# A nanobody against a Listeria heavy metal-associated domain

The target was a heavy metal-associated domain-containing protein from *Listeria monocytogenes*, possibly represented here by just one domain.

Target sequence: MAEKTVYRVDGLSCTNCAGKFEKNVKQLPGVTSATVNFGASRISVEGQTTIEELEEAGAFENLIIRDDQEND

Starting binder, a 121-residue nanobody: EVQLVESGGGLVQAGGSLRLSCAASGRTSSILAMGWFRQAPGKERTFVARIDSTYGPTYYADSVKGRFTISRDNAKNTVYLQMNSLKPEDTAIYYCAAAARVSRYEKKNYWGQGTQVTVSS

Predicted starting complex, target first:
Amino acid sequence: MAEKTVYRVDGLSCTNCAGKFEKNVKQLPGVTSATVNFGASRISVEGQTTIEELEEAGAFENLIIRDDQEND
Amino acid sequence: EVQLVESGGGLVQAGGSLRLSCAASGRTSSILAMGWFRQAPGKERTFVARIDSTYGPTYYADSVKGRFTISRDNAKNTVYLQMNSLKPEDTAIYYCAAAARVSRYEKKNYWGQGTQVTVSS
């Protein structure tokens, strides 16, 4: 079964940027699906990935990826 | 710090091919992705292609899909852009770029000096 994990995405500045990030994440090995929620600054990912992989997918957009459970 | 040196630009006839190279040096282990951007006279710099450092997905602008191929030689810390079926519209200065982690919460983009590609009809 694919696992669903939600990550916080700092630095999303526009819907086109969010769409590019979403497209890039969908191409990562182990990712079966991805959806960016621009208004919540979150990405929901099905499959297996890491914060490092997600940060590579958003590297040129200068995105910072954090665990959704992270406070402060 | 990361330094990038491009090579391989030049003048070519429409329909021809060129291969650009970008050699990275310095703190190359901090690089998250490398890619190519281009700037035509009087225009903004636009995305061409990129390749992620660890997991290897490649990404292309729609205008170059099927004609350009980005690849990487990790042993040489070098990224290549193979450009086939060149058109006059591809004429631009091509810049190599690297996105690198500077600290836990900071990333920085590094740019090469640019290499001119001119496609004549």
């Amino acid at each position: 079964m694919a696992e669903k994990t939600v990550y916080r995405v700092d630095g999303l500045s526009c819907t086109n940027c969010a769409g590019k990030f979403e497209k890039n994440v969908k191409q990562l090995p182990g990712v079966t699906s991805a959806t960016v929620n621009f208004g919540a600054s979150r990405i929901s990912v099905e499959g297996q990935t890491t914060i490092e992989e997600l940060e590579e997918a958003g590297a040129f957009e200068n995105l910072i990826i954090r665990d959704d459970q992270e406070n402060d | 710090e990361v330094q990038l040196v491009e090579s391989g630009g030049g003048l070519v006839q429409a329909g021809g091919s060129l291969r650009l190279s970008c050699a990275a040096s310095g703190r190359t282990s901090s690089i998250l992705a490398m890619g190519w951007f281009r700037q035509a006279p009087g225009k903004e710099r636009t995305f061409v292609a990129r390749i992620d450092s660890t997991y290897g997905p490649t990404y292309y602008a729609d205008s170059v899909k099927g004609r350009f191929t980005i690849s990487r030689d990790n042993a040489k810390n070098t990224v290549y852009l193979q450009m086939n079926s060149l058109k006059p519209e591809d004429t631009a200065i091509y810049y190599c770029a690297a996105a690198a982690r500077v600290s836990r919460y900071e990333k920085k983009n590094y740019w090469g000096q640019g290499t001119q590609v001119t496609v004549s009809s």

The target site comprised helical residues N24 and Q27, an acidic helical stretch from E52 to E61, loop residues L28, P29, N62 and L63, and strand residues I64 and R66. All structures and outcomes were computed, and none was tested by experiment.

Numbering runs sequentially along each chain, without an antibody scheme. Substitutions always refer to the binder, and each mutant was compared with its parent, the best design up to that point.

## The three CDR loops

The starting binder had no reliable modelled placement, so its contacts were unknown. The first mutant, R101Y+K107R in CDR3, was predicted to bind about as tightly. It too could not be placed, and the parent stayed.

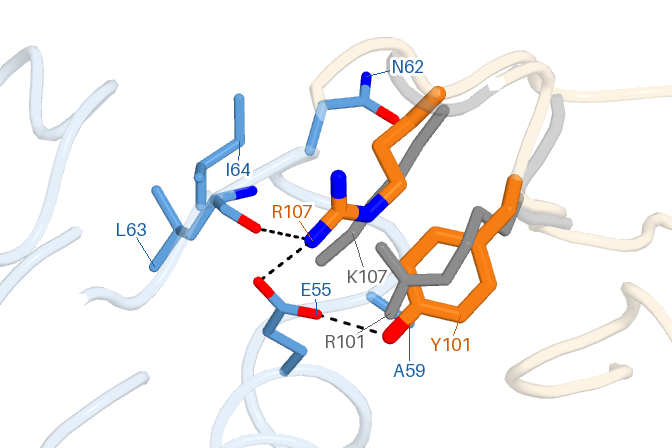
R101Y+K107R with target E55, A59, N62, L63 and I64, showing old side chains in gray, new ones in orange and target residues in blue. Dashes in these pictures mark polar contacts in a single prediction; the description keeps to bonds found in a majority of the models.

When A99I enlarged an alanine in CDR3, binding was expected to weaken. The pose remained uncertain, so no contact explained the loss.

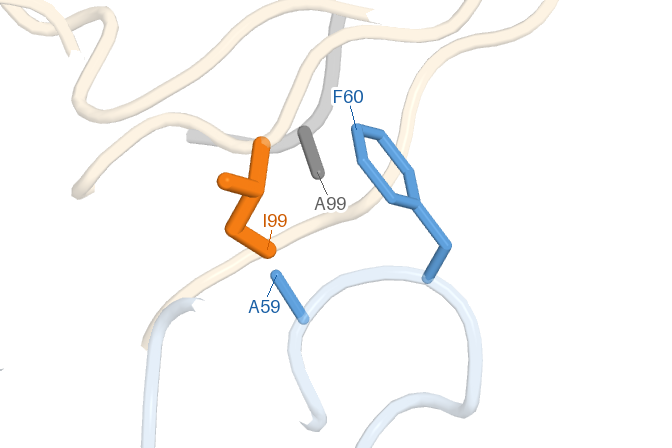
A99I with target A59 and F60.

A33M+Y59F lengthened a CDR1 side chain and removed a CDR2 hydroxyl. The pair disfavored binding in the model, again with no dependable pose to show why.

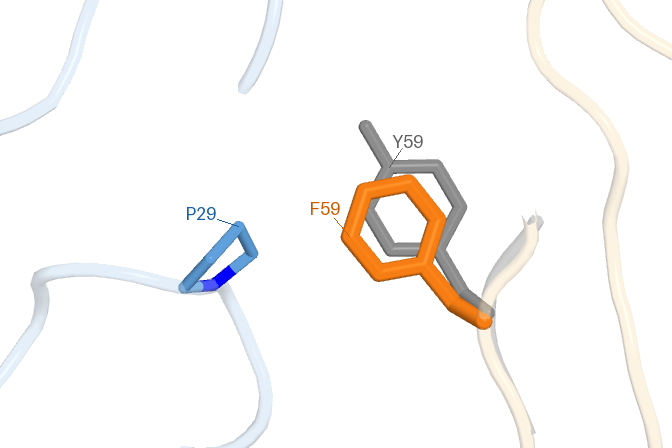
Y59F with target P29, the old binder laid onto the new pose.

Y55R+A97R put arginines into CDR2 and CDR3 and was predicted to enhance affinity. A credible pose emerged: R55 lay against target P29 and E53 and formed a salt bridge with the latter, while R97 touched target F60 and hydrogen-bonded to its backbone. Added positive charge plausibly suited the acidic site. This mutant became the parent.

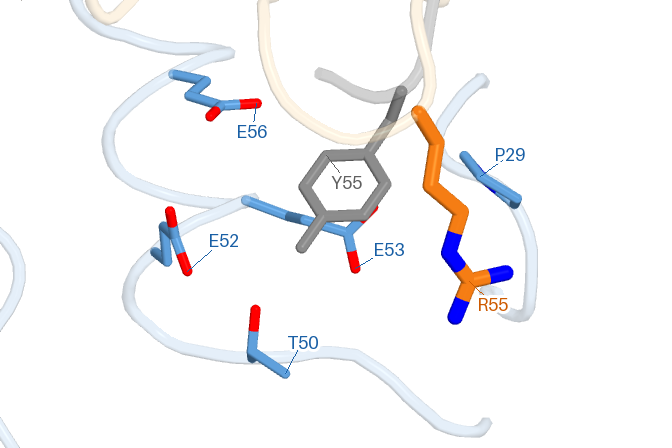
Y55R with target P29, T50, E52, E53 and E56.

## The acidic helix and its flanks

R101H replaced a CDR3 arginine that formed a salt bridge with target E55. According to the model, it likely had no effect on binding. Histidine hydrogen-bonded to the same glutamate, suggesting that a polar contact sufficed. The parent was retained.

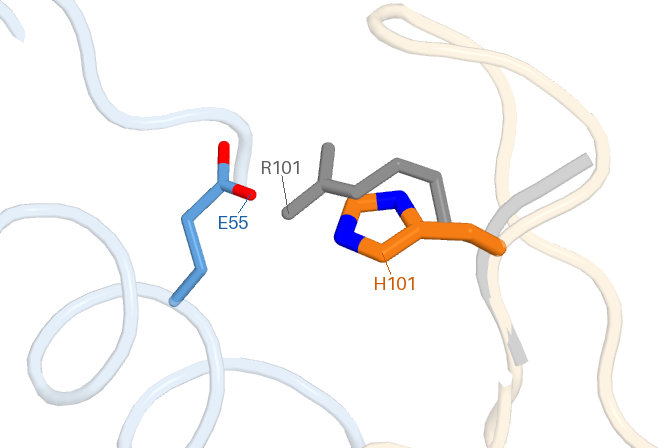
R101H with target E55.

G35R+Y59F altered a CDR1 glycine that grazed target F60 and a tyrosine that met target N24 and Q27, hydrogen-bonding to the N24 backbone. This mutant was predicted to bind far less tightly, and its pose became unreliable. Crowding by arginine or loss of the hydroxyl could have been responsible.

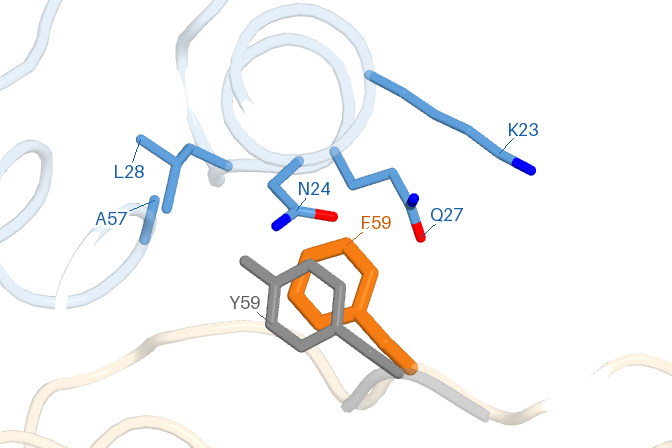
Y59F with target K23, N24, Q27, L28 and A57, the mutant laid onto the parent's pose.

R55W+R104L removed two salt bridges, from CDR2 to target E53 and from CDR3 to target E70. Binding was expected to weaken sharply. No trustworthy pose remained, perhaps because hydrophobic side chains could not pair with either glutamate.

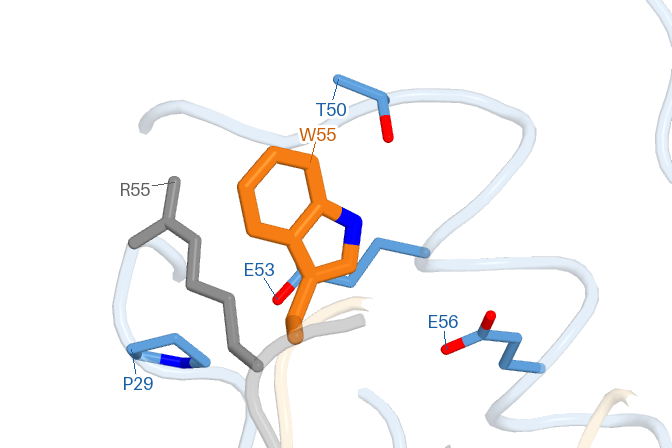
R55W with target P29, T50, E53 and E56.

T54V+A99I changed a CDR2 threonine that touched target E53 and hydrogen-bonded to target E56, and the alanine resting on target A59 and F60. The pair strongly disfavored modelled binding and left the placement uncertain. Valine lacks threonine's hydroxyl, and isoleucine had already fared poorly alone, so both may have contributed.

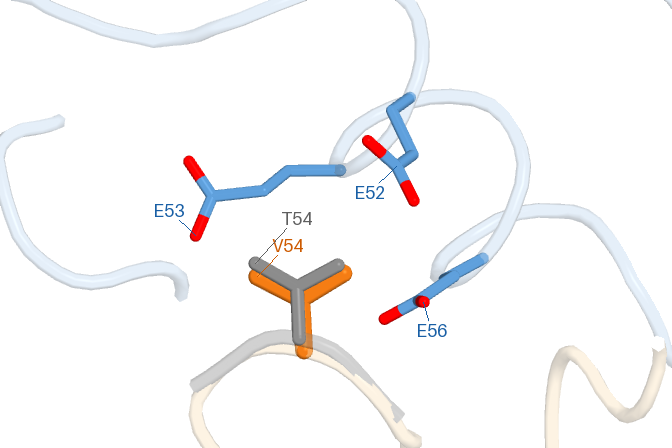
T54V with target E52, E53 and E56.

Y59H+Y105W exchanged the tyrosine beside target N24 and Q27 and a CDR3 tyrosine lying against target R66. It was predicted to preserve affinity. H59 hydrogen-bonded to both target amide residues, and W105 reached target I64 as well as R66. Other rings with polar groups seemed acceptable, but the parent stayed.

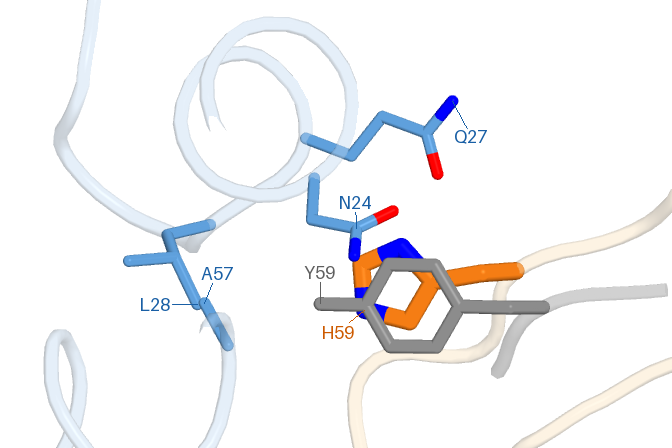
Y59H with target N24, Q27, L28 and A57.

D52L+S53R, in CDR2, replaced an aspartate pressed close to the like-charged target E56 and a serine that only brushed it. The model indicated that this likely enhanced binding. L52 nestled against target E56 and A57, and R53 formed salt bridges with target E52 and E56, plus a backbone hydrogen bond to E56. Binder A33 also gained target F60, binder R50 paired with target E61, and binder R55 bonded to the target P29 backbone. Trading repulsion for attraction probably helped, though neither substitution was tested alone. Both were carried forward.

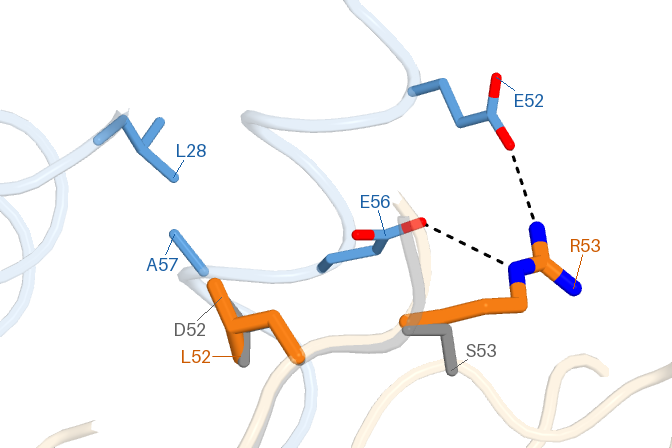
D52L+S53R with target L28, E52, E56 and A57.

## Around target E53, F60 and I64

R55Y+R97A undid the earlier arginine pair, with R55 engaging target P29 and E53 and R97 engaging target F60. The mutant was predicted to bind much less tightly and could no longer be placed with confidence. At least one of these arginines apparently still mattered.

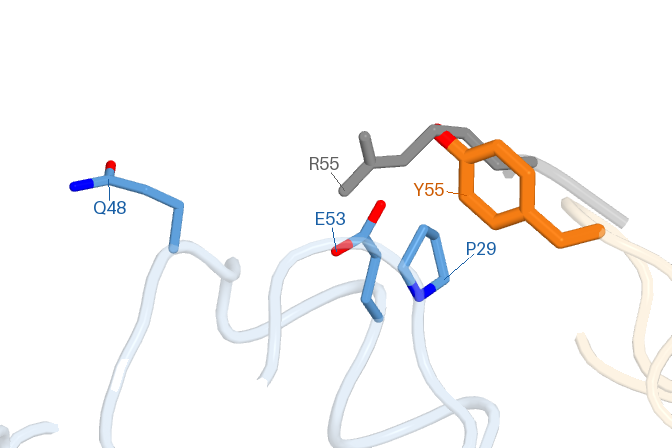
R55Y with target P29, Q48 and E53.

R53K+R97A again removed the arginine at target F60, this time alongside the one bridging target E52 and E56. Binding was expected to stay about the same. K53 lost the salt bridges but kept the backbone bond to target E56. A97 still touched target F60, and binder N109 took over the bond to its backbone while releasing target N62. The parent stayed, but the comparison pointed to R55Y as the main cause of the preceding loss.

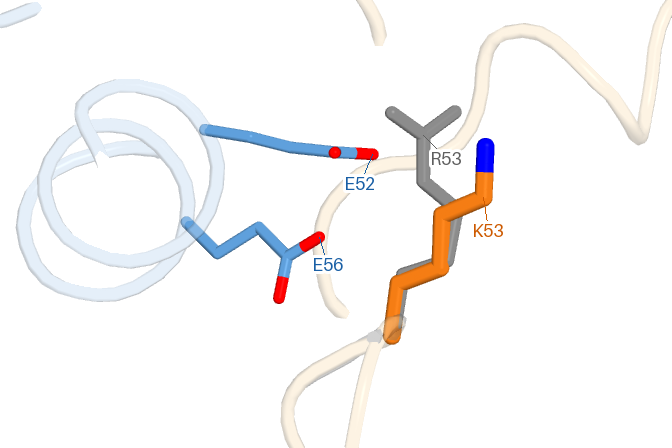
R53K with target E52 and E56.

R97A+K107L combined the same reversion with replacement of a CDR3 lysine that touched target A59, formed a salt bridge with target E55 and bonded to the target L63 backbone. The pair favored binding in the model. L107 settled against target A59, N62 and I64, A97 stayed on target F60, and binder N109 again bonded to the F60 backbone. Leucine's fit to this partly nonpolar patch may have outweighed the lost polar contacts. The mutant became the parent.

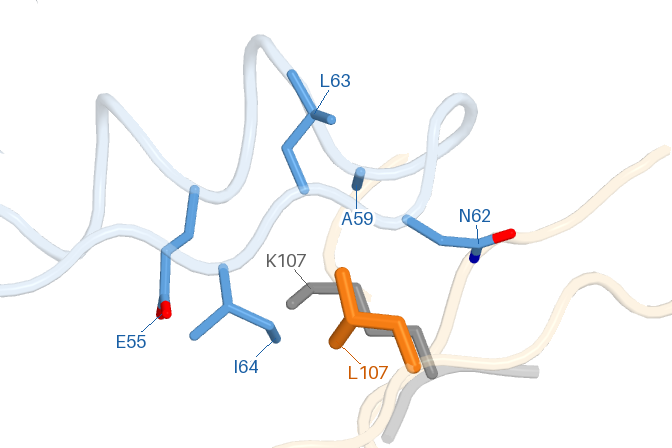
K107L with target E55, A59, N62, L63 and I64.

R55Y+L107A removed the arginine at target P29 and E53 and trimmed the new leucine. It was predicted to reduce affinity. Y55 touched target E53 without a salt bridge, and A107 reached only target N62. Among other shifts, binder R50 left target E61 for N24, and binder L52 lost target A57. Poorer charge pairing and thinner packing were both plausible causes.

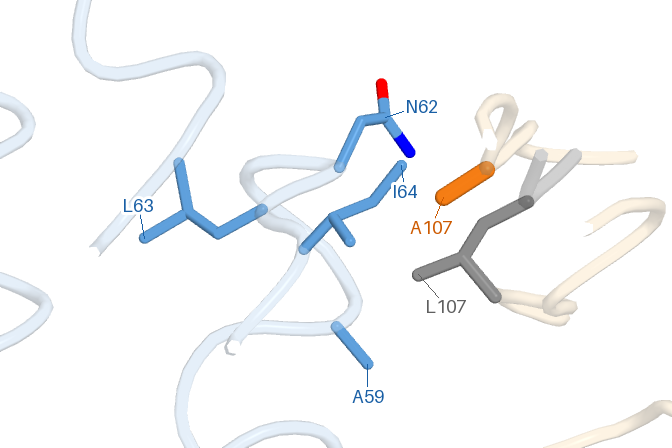
L107A with target A59, N62, L63 and I64.

## The target's P29 loop and A59–F60 patch

P57T replaced a CDR2 proline that rested on target P29. By the model's account, it likely enhanced binding, and it was carried forward. T57 made only glancing contact with target Q27, L28 and P29, so the contacts did not explain the gain. Releasing proline's backbone constraint may have helped.

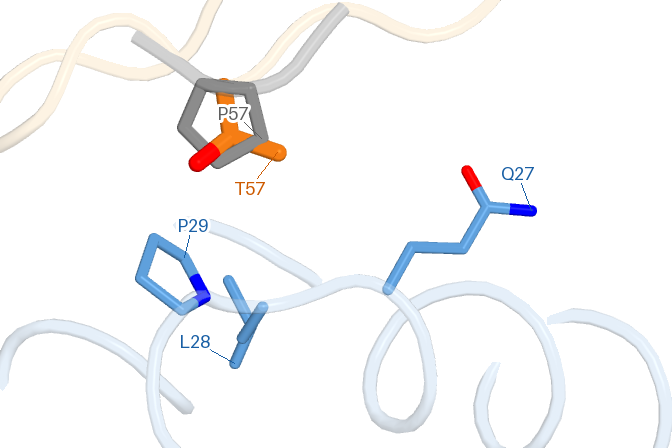
P57T with target Q27, L28 and P29.

A99L enlarged the alanine against target A59 and F60. This mutant was predicted to bind far less tightly. Leucine touched the same residues, but binder A33 lost target F60, and binder L32 moved from target E56 and A59 to E52. New bonds from binder R50 to the target backbone did not compensate. The extra bulk probably pushed CDR1 out of position.

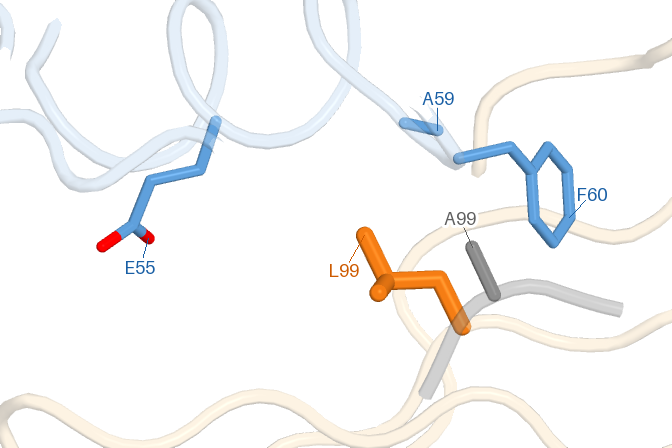
A99L with target E55, A59 and F60.

R55Y+L107M changed the arginine paired with target E53 and the leucine against target A59, N62 and I64. Binding was expected to weaken. Y55 touched target P29 and E53 but offered no charge, M107 exchanged target A59 for E55, and binder T54 lost contacts with target E52 and E53. The missing salt bridge was a likely factor, although methionine's share was unresolved.

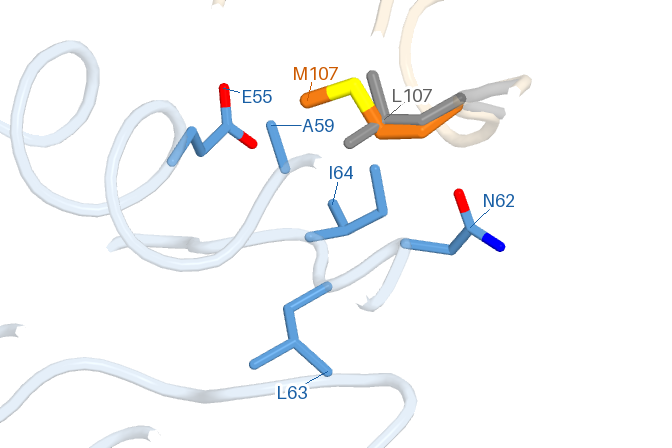
L107M with target E55, A59, N62, L63 and I64.

T57F+A98M enlarged the threonine skimming target Q27, L28 and P29 and a CDR3 alanine at the edge of target F60. The pair disfavored modelled binding. F57 pressed more fully against those three residues, M98 still hardly reached target F60, and binder R55 gained a bond to the target P29 backbone. These contacts did not account for the loss.

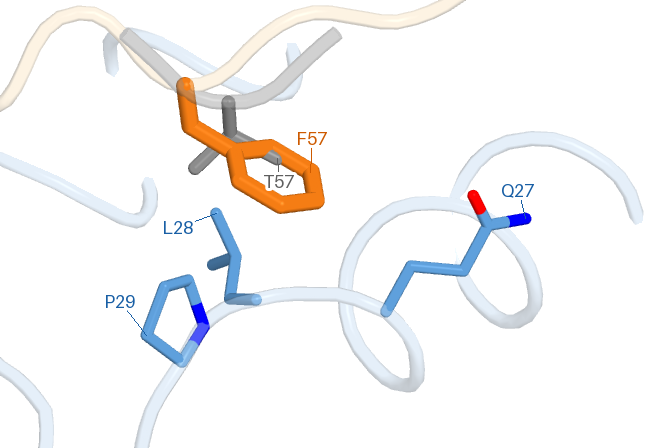
T57F with target Q27, L28 and P29.

## The whole interface

The best design carried D52L+S53R+Y55R+P57T+K107L, with position 97 back at alanine. It had a confidently modelled interface and was predicted to bind far better than the start.

Final sequence: EVQLVESGGGLVQAGGSLRLSCAASGRTSSILAMGWFRQAPGKERTFVARILRTRGTTYYADSVKGRFTISRDNAKNTVYLQMNSLKPEDTAIYYCAAAARVSRYELKNYWGQGTQVTVSS

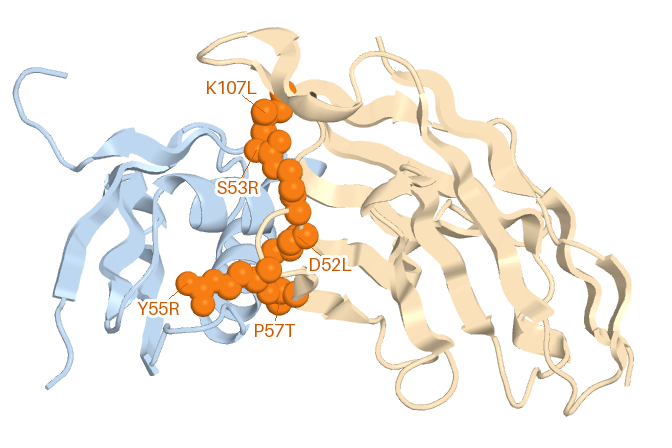
The final complex, with the target in pale blue, the binder in pale orange and side chains that differ from the start as orange spheres.

The predictions favored a positively charged CDR2 facing the target's glutamates. Arginine at binder position 55, paired with target E53, had the most consistent support. Position 53 took arginine and appeared to tolerate lysine, beside a leucine at 52 and a hydrogen-bonding threonine at 54. Binder R50 paired with target E61, while arginine or histidine served at 101, opposite target E55. Threonine was preferred to proline at 57, and a polar ring suited 59.

Around target A59 and F60, the models favored close nonpolar packing from binder L32, A33, F37, A97 and A99, with binder N109 bonding to the target backbone and leucine at 107 reaching target I64. The clearest thing to avoid was bulk at binder position 99. Mutants with combined substitutions also argued, less directly, against aromatic residues at 55, an acid at 52, hydroxyl-free substitutes such as V54 and F59, and large side chains at 33, 35, 57 or 98.